**Nanobody swaps against a Bacillales acetyltransferase**

The target was an acetyltransferase from Bacillales.

Target sequence: MSVIEKEFNVRDLRYIIRSANEKDAQSLSEVRVQIDGETENMDREKGEAYIDESGFKQLIKEDIERAHNLFLVCEIKGSIVGFSRCEGKLLKREFHKAEFGVCVLKDYWGYGIGTNLLKETIKWADSTEIKKITLNVLETNEKAIMLYKTMVLKKKEY

Starting nanobody, numbered sequentially along the chain: EVQLVESGGGLVQAGGSLRLSCAASGFTISKNNMYWYRQAPGKEREWVAAIALFGSTNYADSVKGRFTISRDNSKNTVYLQMNSLKPEDTAVYYCNVLIRRRDEPLKDYWGQGTQVTVSS

This is the structural model for those sequences.
């Protein structure tokens, strides 16, 4: 699924949240590598699933086509600095459930990017069969984990 | 200390070309998104081009196909190749980076700018 682009201004930082497209795939692969490196530990790279440009193209294509998936990016001055995925379940009896993951470049923390990616995802999910969103850690660095924990604590009841 | 120094501006006839340079010091350009902006007389400063830290590029619609942003990481320098120049491209051109210094907010750093004048 896709959403309309939205502009934000938080603490004098302007950014755009929009649906990913296939042209973002190279930048997303590189942003993912940078985020992994921000928690730098040689052993972590060995244990993590790598997604290259073609992998991100496939994910974006699938998420656009699926009714219960949403892939968002955060863009500043034409450059991607973060992204999120909401991934619905494959079985019809589980369509009320989805998993959410978010990654933001460390230098761009503290401006509500992760929170606004989640808020836009929840807003979209209200128009779907999704009733429950589980936060899933897609990143391993300490400050991304802190952002993830903050979002879990704001869990909404329907 | 973050510094950006632009050069390569000048007077050129319409249809001509210029190459701008931005020498950076106090940070590593390969670890940052880098930008070109311009400001025409009586107008607000406007975004022109971006090069992402991994090399992907993006352009304002008004310059697409005519301008190319590039970099040389070994010289810590960003470039703007400007082709098919128009009188509307007349402006002061600024190099820009948005950087977080340790424990500080994100801050924009600007060069002093270089004048580009395109005569008809």
């Amino acid at each position: 699924m896709s959403v309309i682009e939205k502009e934000f201004n938080v603490r004098d930082l302007r950014y755009i949240i929009r649906s990913a497209n296939e042209k973002d795939a190279q930048s997303l692969s590189e942003v993912r590598v940078q985020i992994d490196g921000e928690t730098e530990n040689m052993d972590r790279e060995k244990g993590e699933a790598y997604i290259d440009e073609s992998g991100f193209k496939q994910l974006i294509k699938e998420d656009i086509e699926r009714a219960h998936n949403l892939f968002l990016v955060c863009e500043i001055k034409g450059s991607i600095v973060g992204f999120s995925r909401c991934e619905g379940k494959l079985l019809k009896r589980e369509f009320h459930k989805a998993e959410f993951g978010v990654c933001v470049l460390k230098d761009y923390w503290g401006y509500g990017i992760g929170t606004n990616l989640l808020k836009e995802t929840i807003k979209w999910a209200d128009s779907t069969e999704i009733k429950k969103i589980t936060l899933n850690v897609l990143e391993t660095n300490e400050k991304a984990i802190m952002l993830y924990k903050t979002m879990v604590l704001k869990k909404k009841e329907y | 200390e973050v510094q950006l120094v632009e050069s390569g501006g000048g007077l050129v006839q319409a249809g001509g070309s210029l190459r701008l340079s931005c020498a950076a010091s106090g940070f590593t350009i390969s670890k940052n998104n880098m930008y070109w902006y311009r400001q025409a007389p009586g107008k607000e400063r406007e975004w022109v081009a971006a090069i992402a830290l991994f090399g992907s590029t993006n352009y304002a619609d008004s310059v697409k196909g005519r301008f190319t942003i590039s970099r040389d990481n070994s010289k810590n320098t960003v470039y703007l190749q400007m082709n098919s120049l128009k009188p509307e491209d007349t402006a002061v051109y600024y190099c820009n980076v948005l950087i977080r210094r340790r424990d500080e907010p994100l801050k924009d750093y600007w060069g002093q700018g270089t004048q580009v004048t395109v005569s008809s």

Every structure and every binding outcome described here was computed by a model; none was measured.

1. The first mutant was A50L/L53V, two swaps in CDR2 of the binder, tested against the starting nanobody. It was more likely to bind, by the model, so both swaps were carried forward and this mutant became the reference. The contacts at the swapped positions hardly moved. A50 had sat lightly against K77 and S79 of the target, and L50 did the same while also reaching G78; residue 53 stayed at the edge of Q34, on a target helix. Elsewhere, the binder's N33 gained an H-bond to S79, Y35 gained one to the backbone of K77, and L98 came to rest on K77. In exchange, W47 and N58 lost their H-bonds to the backbones of K77 and G78. That mixed exchange does not explain the gain, and the two swaps were not separated.

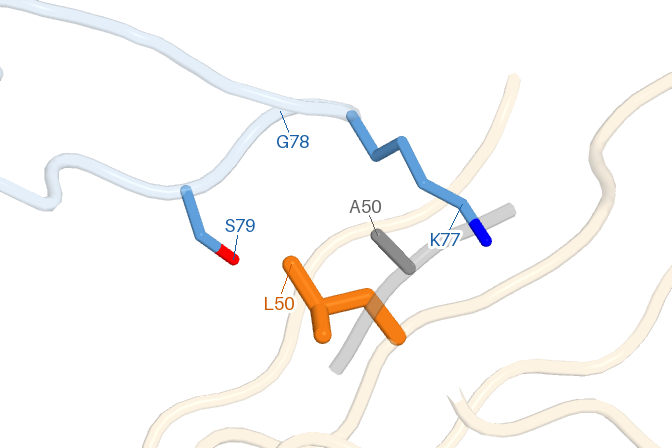
A50L in close-up, with the old side chain in gray, the new one in orange and target residues K77, G78 and S79 in blue. Only one of the repeated predictions is pictured each time, with dashes for its possible hydrogen bonds; the description keeps to bonds found in a majority of the models.

2. Next came N33V/D108F, one swap in CDR1 and one in CDR3. The result was a large predicted loss, and the reference stayed as it was. In the reference, N33 made an H-bond to S79 on a target strand, and D108 formed a salt bridge with K77 in the neighboring loop. The model did not settle on a reliable placement for the mutant, so its new contacts cannot be read. A likely reason is lost polarity: valine's side chain cannot H-bond, and phenylalanine has no charge to pair with a lysine. Which swap did more harm is unknown.

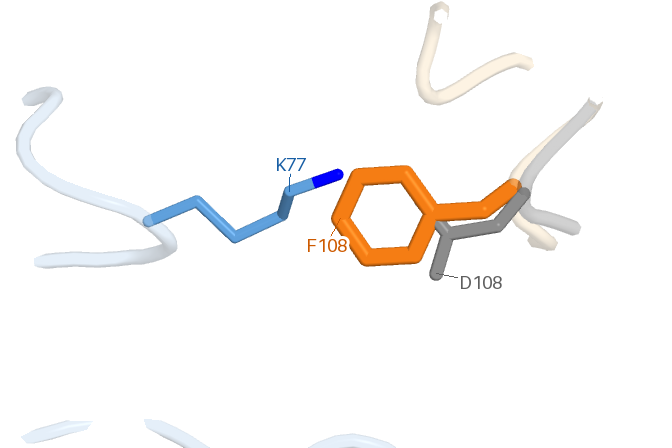
D108F laid onto the earlier design's pose, with target residue K77.

3. The F54L mutant changed a single CDR2 residue. By the score it was neither superior nor inferior in any clear way, and F54 was kept. The phenylalanine had lain against E30, V33 and Q34 on the target's helices, and the leucine covered the same three residues. V53 also gained packing on Q34, while L98 lost its packing on K77. The simplest inference is that this patch accepts a greasy side chain without needing an aromatic ring.

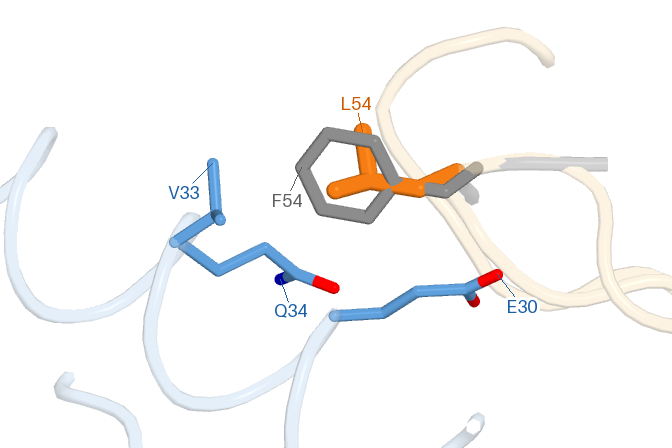
F54L in close-up, with target residues E30, V33 and Q34.

4. R100Y/L106G altered two CDR3 positions at once. The mutant was far less likely to bind, by the model, and was not carried forward. In the reference, the side chain of R100 made H-bonds to the backbones of D107 and W109, both in a target loop. L106 packed among L13, Y108 and Y111, and its own backbone made an H-bond to Y111. No trustworthy placement emerged for the mutant. Glycine has no side chain to fill the space leucine held, and tyrosine lacks arginine's charge; either change, or both, could lie behind the drop.

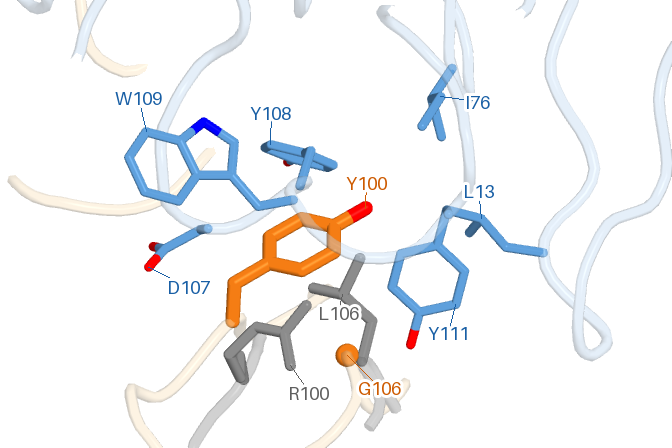
R100Y and L106G laid onto the earlier design's pose, with target residues L13, I76, D107, Y108, W109 and Y111.

5. S56T/P105S paired a CDR2 swap with one in CDR3. It was inferior by the score, and the reference was unchanged. On paper the new contacts looked respectable: S56 had only brushed E30, whereas T56 made an H-bond to it, and residue 105 stayed lightly against Y111 either way. L98 did lose its packing on K77, but the F54L mutant showed that same loss without a clear change in rank. The contacts therefore leave this result unexplained.

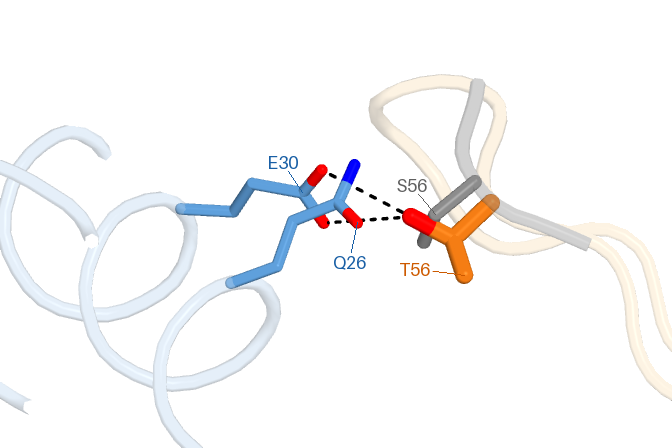
S56T in close-up, with target residues Q26 and E30.

6. In N33H/D108N, the same two positions as in the second mutant received polar residues. This too was a large predicted loss, and N33 and D108 stayed. The reference contacts at stake were again the N33 H-bond to S79 and the D108 salt bridge with K77, and again the model gave no dependable placement. Asparagine is close to aspartate in size but carries no charge, so it cannot form that salt bridge. Histidine is also bulkier than asparagine, and the pair does not tell us which change mattered more.

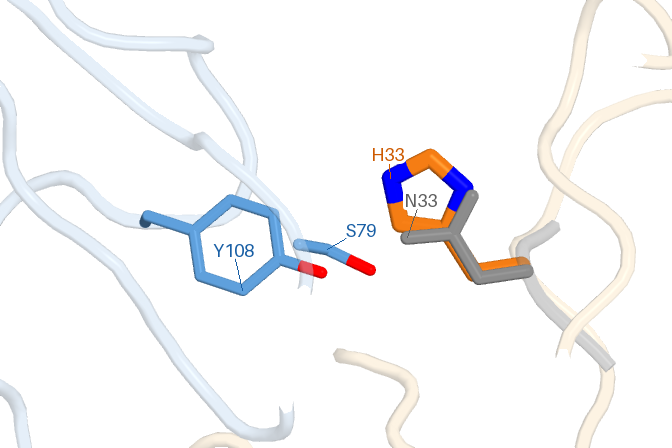
N33H in close-up, with target residues S79 and Y108.

7. F54Y/R100M joined a CDR2 swap to a CDR3 swap. By the score the mutant was far inferior, so neither swap was kept. F54 had been packed on E30, V33 and Q34, and R100 had been holding the backbones of D107 and W109 through H-bonds. The mutant's own placement was too uncertain to interpret. Methionine is uncharged and a poor H-bonding partner, so it could hardly replace arginine. Tyrosine adds a hydroxyl to the ring, but its share of the loss cannot be isolated here.

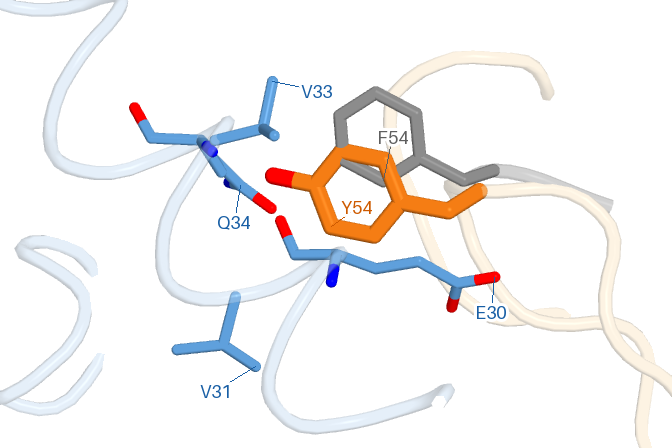
F54Y laid onto the earlier design's pose, with target residues E30, V31, V33 and Q34.

8. L50F/L106I exchanged one hydrophobic residue for another in both CDR2 and CDR3. The model saw no clear gain or loss, and the reference held. F50 packed on G78, where L50 had only lightly met K77, G78 and S79. I106 kept everything L106 had: packing on L13, Y108 and Y111, plus the backbone H-bond to Y111. Leucine and isoleucine are similar in size and greasiness, which probably explains why the contacts at 106 survived.

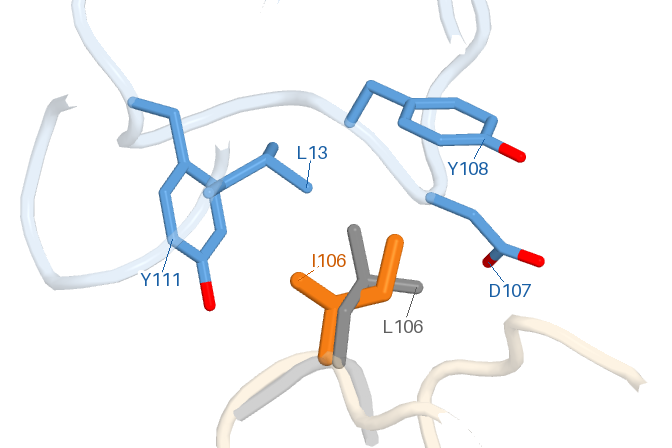
L106I in close-up, with target residues L13, D107, Y108 and Y111.

9. T28D/L50A put an acid in CDR1 and returned position 50 to its original alanine. This was a predicted gain, and the mutant became the new reference, carrying D28, A50 and V53. Residue 28 had no steady contact with the target before or after, and A50 stayed as lightly placed as L50 had been. Around them, W47 regained its H-bond to the backbone of K77 and packed on that residue, and Y37 traded packing on K77 for an H-bond to it. N33 and Y35 lost their H-bonds to S79 and to the backbone of K77. The contacts do not show which swap brought the gain.

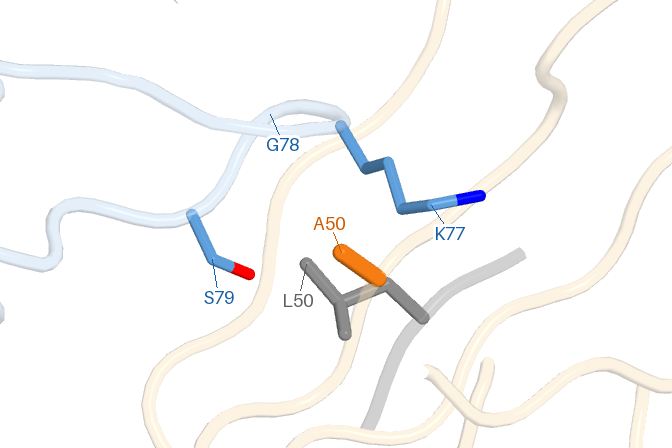
L50A in close-up, with target residues K77, G78 and S79.

10. The N33S mutant tested CDR1 position 33 by itself. It was less likely to bind, by the model, and N33 remained. In the new reference, N33 lay lightly against S79, V81 and Y108; S33 kept only the touch on S79. Serine is smaller than asparagine, so the likely reason is simply that it reached less of the target.

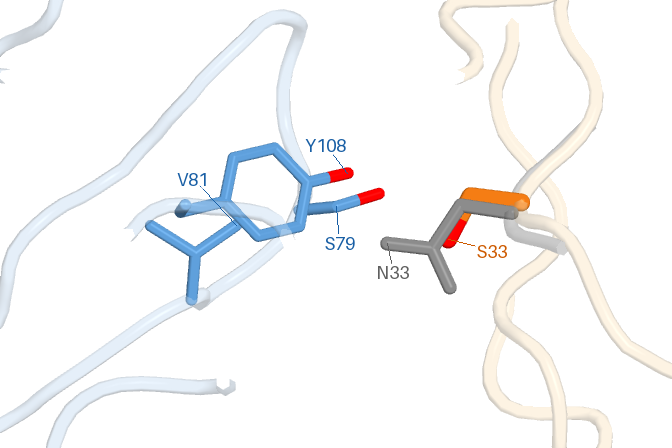
N33S in close-up, with target residues S79, V81 and Y108.

11. With F54Y/L106N, tyrosine returned to position 54, this time beside a polar swap in CDR3. The predicted loss was large, and the reference did not change. F54 had packed on E30 and V33; L106 had packed on L13, Y108 and Y111 while its backbone made an H-bond to Y111. The model could not place the mutant with confidence. Asparagine is a polar replacement for a greasy side chain in that pocket, a plausible cause, though F54Y may have contributed.

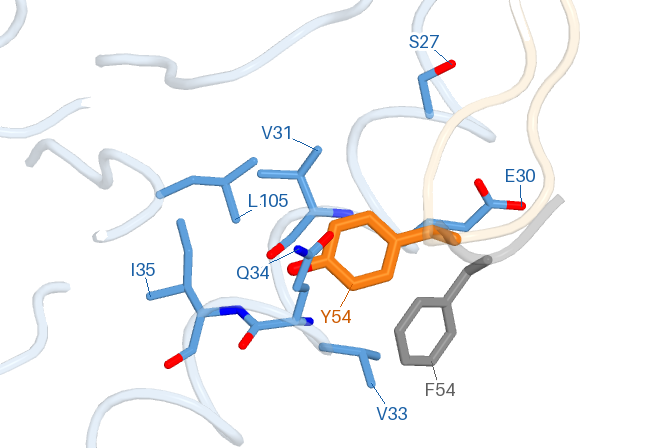
F54Y laid onto the earlier design's pose, with target residues S27, E30, V31, V33, Q34, I35 and L105.

12. Y35D/N96D placed two acids near the target's K77, one from CDR1 and one from CDR3. The mutant was inferior by the score, and both original residues stayed. N96 had made an H-bond to K77, and D96 turned that into a salt bridge. Y35 had packed on the same lysine, while D35 only grazed it. Perhaps the added charge did not make up for losing the large aromatic side chain, but the swaps were tested only together.

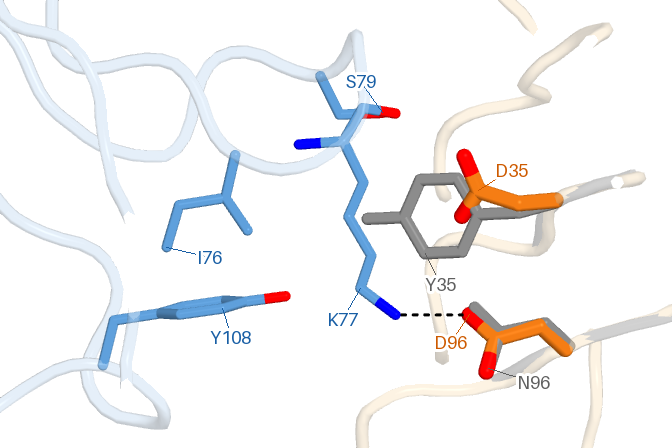
Y35D and N96D in close-up, with target residues I76, K77, S79 and Y108.

13. S56Y/R100F brought an aromatic residue to CDR2 and another to CDR3. It was far less likely to bind, by the model, and was set aside. S56 had packed on S27 and made H-bonds to E30 through both its side chain and its backbone. R100 had made H-bonds to the backbones of D107 and W109 and packed on D107. No reliable placement was found for the mutant. Tyrosine is much larger than serine, and phenylalanine has neither charge nor H-bonding groups in its side chain, so either swap could have been costly.

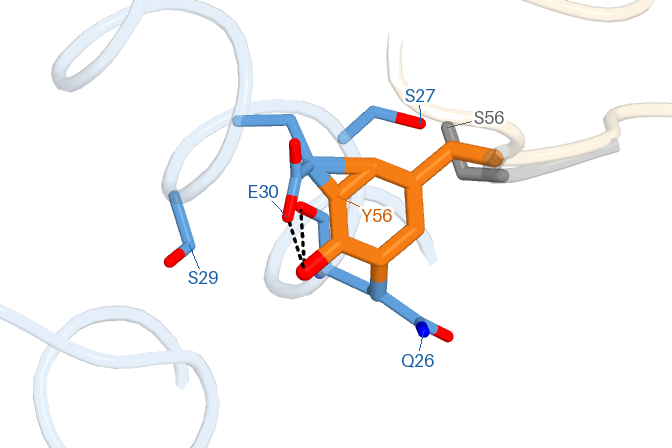
S56Y in close-up, with target residues Q26, S27, S29 and E30.

14. L98Y/D108E made two changes within CDR3. By the score this mutant was far inferior, and the reference stood. Yet the contacts looked richer: L98 had packed on K77, while Y98 packed on L13, K77 and Y108 and made an H-bond to K77. E108 kept the salt bridge with K77, and Y35 and Y37 gained packing on S79 and K77. Nothing in that list explains the fall. It is a useful reminder that more contacts need not mean a better predicted binder.

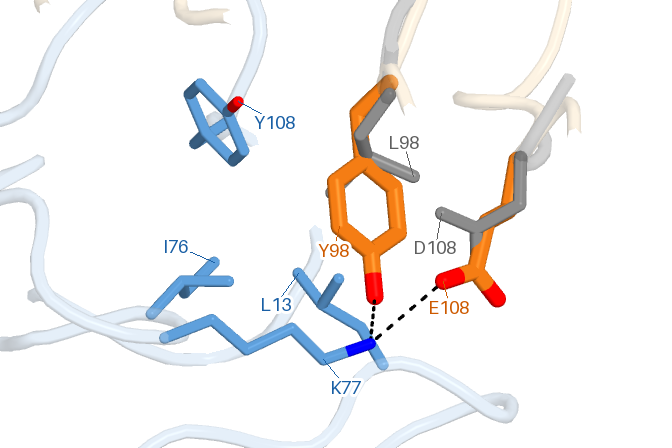
L98Y and D108E in close-up, with target residues L13, I76, K77 and Y108.

15. N32Y was a lone swap in CDR1. The mutant was superior by the score, so Y32 was carried forward and the reference now held D28, Y32, A50 and V53. N32 had made no steady contact with the target; Y32 came lightly against D107 in the target loop. Tyrosine's larger aromatic side chain may have helped by offering more surface there, although so slight a contact is thin evidence.

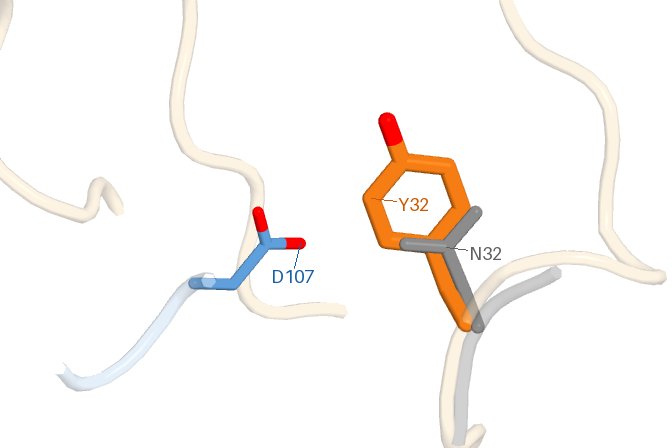
N32Y in close-up, with target residue D107.

16. Y32I/L98I put isoleucine at one position in CDR1 and one in CDR3. The model predicted a large loss, and Y32 and L98 were retained. Y32 had been lightly against D107, and L98 had packed on K77; the mutant gave no dependable placement to compare. Isoleucine lacks tyrosine's ring and hydroxyl, which may be part of the reason, but the blame cannot be divided between the two positions.

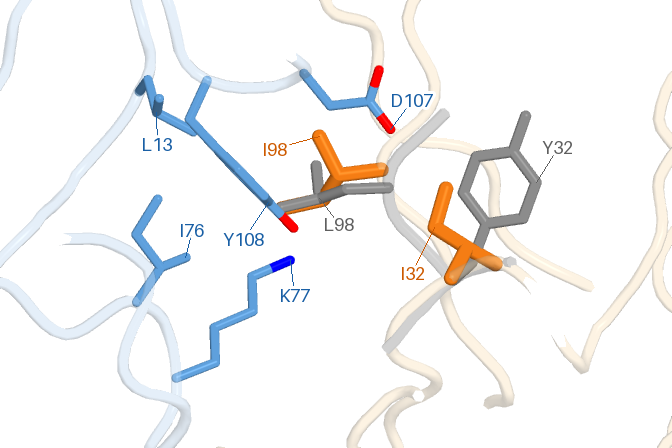
Y32I and L98I in close-up, with target residues L13, I76, K77, D107 and Y108.

17. V53P/F54M changed two neighbors in CDR2. The mutant came out level with the reference, within what the model could distinguish, and was not adopted. P53 held Q34 less firmly than V53 had, and M54 kept its packing on E30 and V33 but lost Q34. N33 and Y35 gained contacts with S79, while Y37 lost its H-bond to K77, S56 its packing on S27, and L98 its packing on K77. Methionine is still hydrophobic, which probably helped it stand in for phenylalanine.

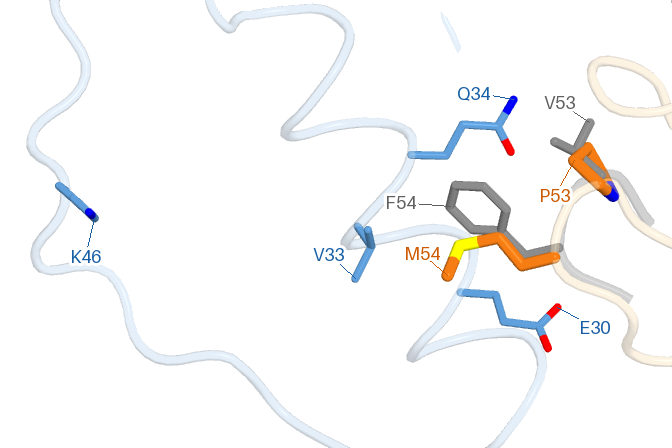
V53P and F54M in close-up, with target residues E30, V33, Q34 and K46.

The best design overall was therefore the N32Y mutant. It differed from the starting nanobody by T28D, N32Y and L53V, with position 50 back to alanine, and its predicted gain over the start was large.

Final design: EVQLVESGGGLVQAGGSLRLSCAASGFDISKYNMYWYRQAPGKEREWVAAIAVFGSTNYADSVKGRFTISRDNSKNTVYLQMNSLKPEDTAVYYCNVLIRRRDEPLKDYWGQGTQVTVSS

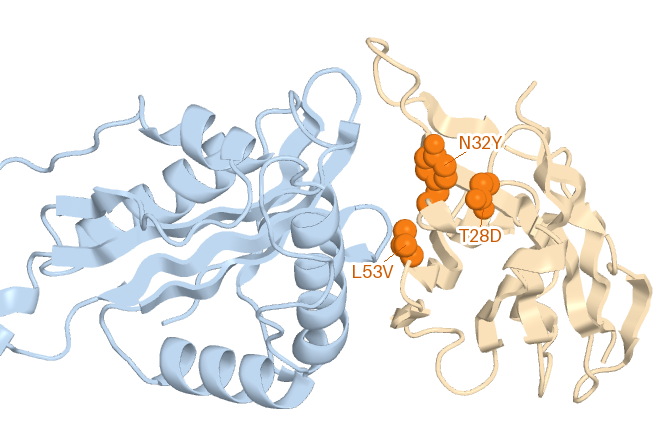
The whole final complex, with the target in pale blue, the binder in pale orange, and the side chains that differ from the start as orange spheres.

So what does this target want from a binder? The predictions favor a ring of contacts around K77: aromatic residues at Y35, Y37 and W47, a polar N96, a hydrophobic L98 and an acidic D108. Both mutants that removed the charge at 108 fell far, though each also changed N33. Keeping an acid was not enough when L98Y came with it.

At 33, the predictions favor asparagine; serine alone was a plain loss. At 54, they favor a hydrophobic side chain facing E30, V33 and Q34. Leucine was tolerated alone and methionine alongside V53P, while tyrosine appeared only in pairs that failed badly. At 106, leucine or isoleucine suited the pocket of L13, Y108 and Y111, and glycine and asparagine are best avoided, with the caution that both were tested in pairs.

R100 is worth keeping for its hold on the backbones of D107 and W109. Tyrosine, methionine and phenylalanine all came with large predicted losses, though never alone. S56 is also best left small: threonine and tyrosine each came with a loss, again in pairs. L98 has the same record with tyrosine and isoleucine.

Position 50 was forgiving, taking alanine, leucine or phenylalanine without a predicted loss. Y32 was the only gain tied to a single swap. D28 and V53 arrived in winning pairs, so their own value remains open.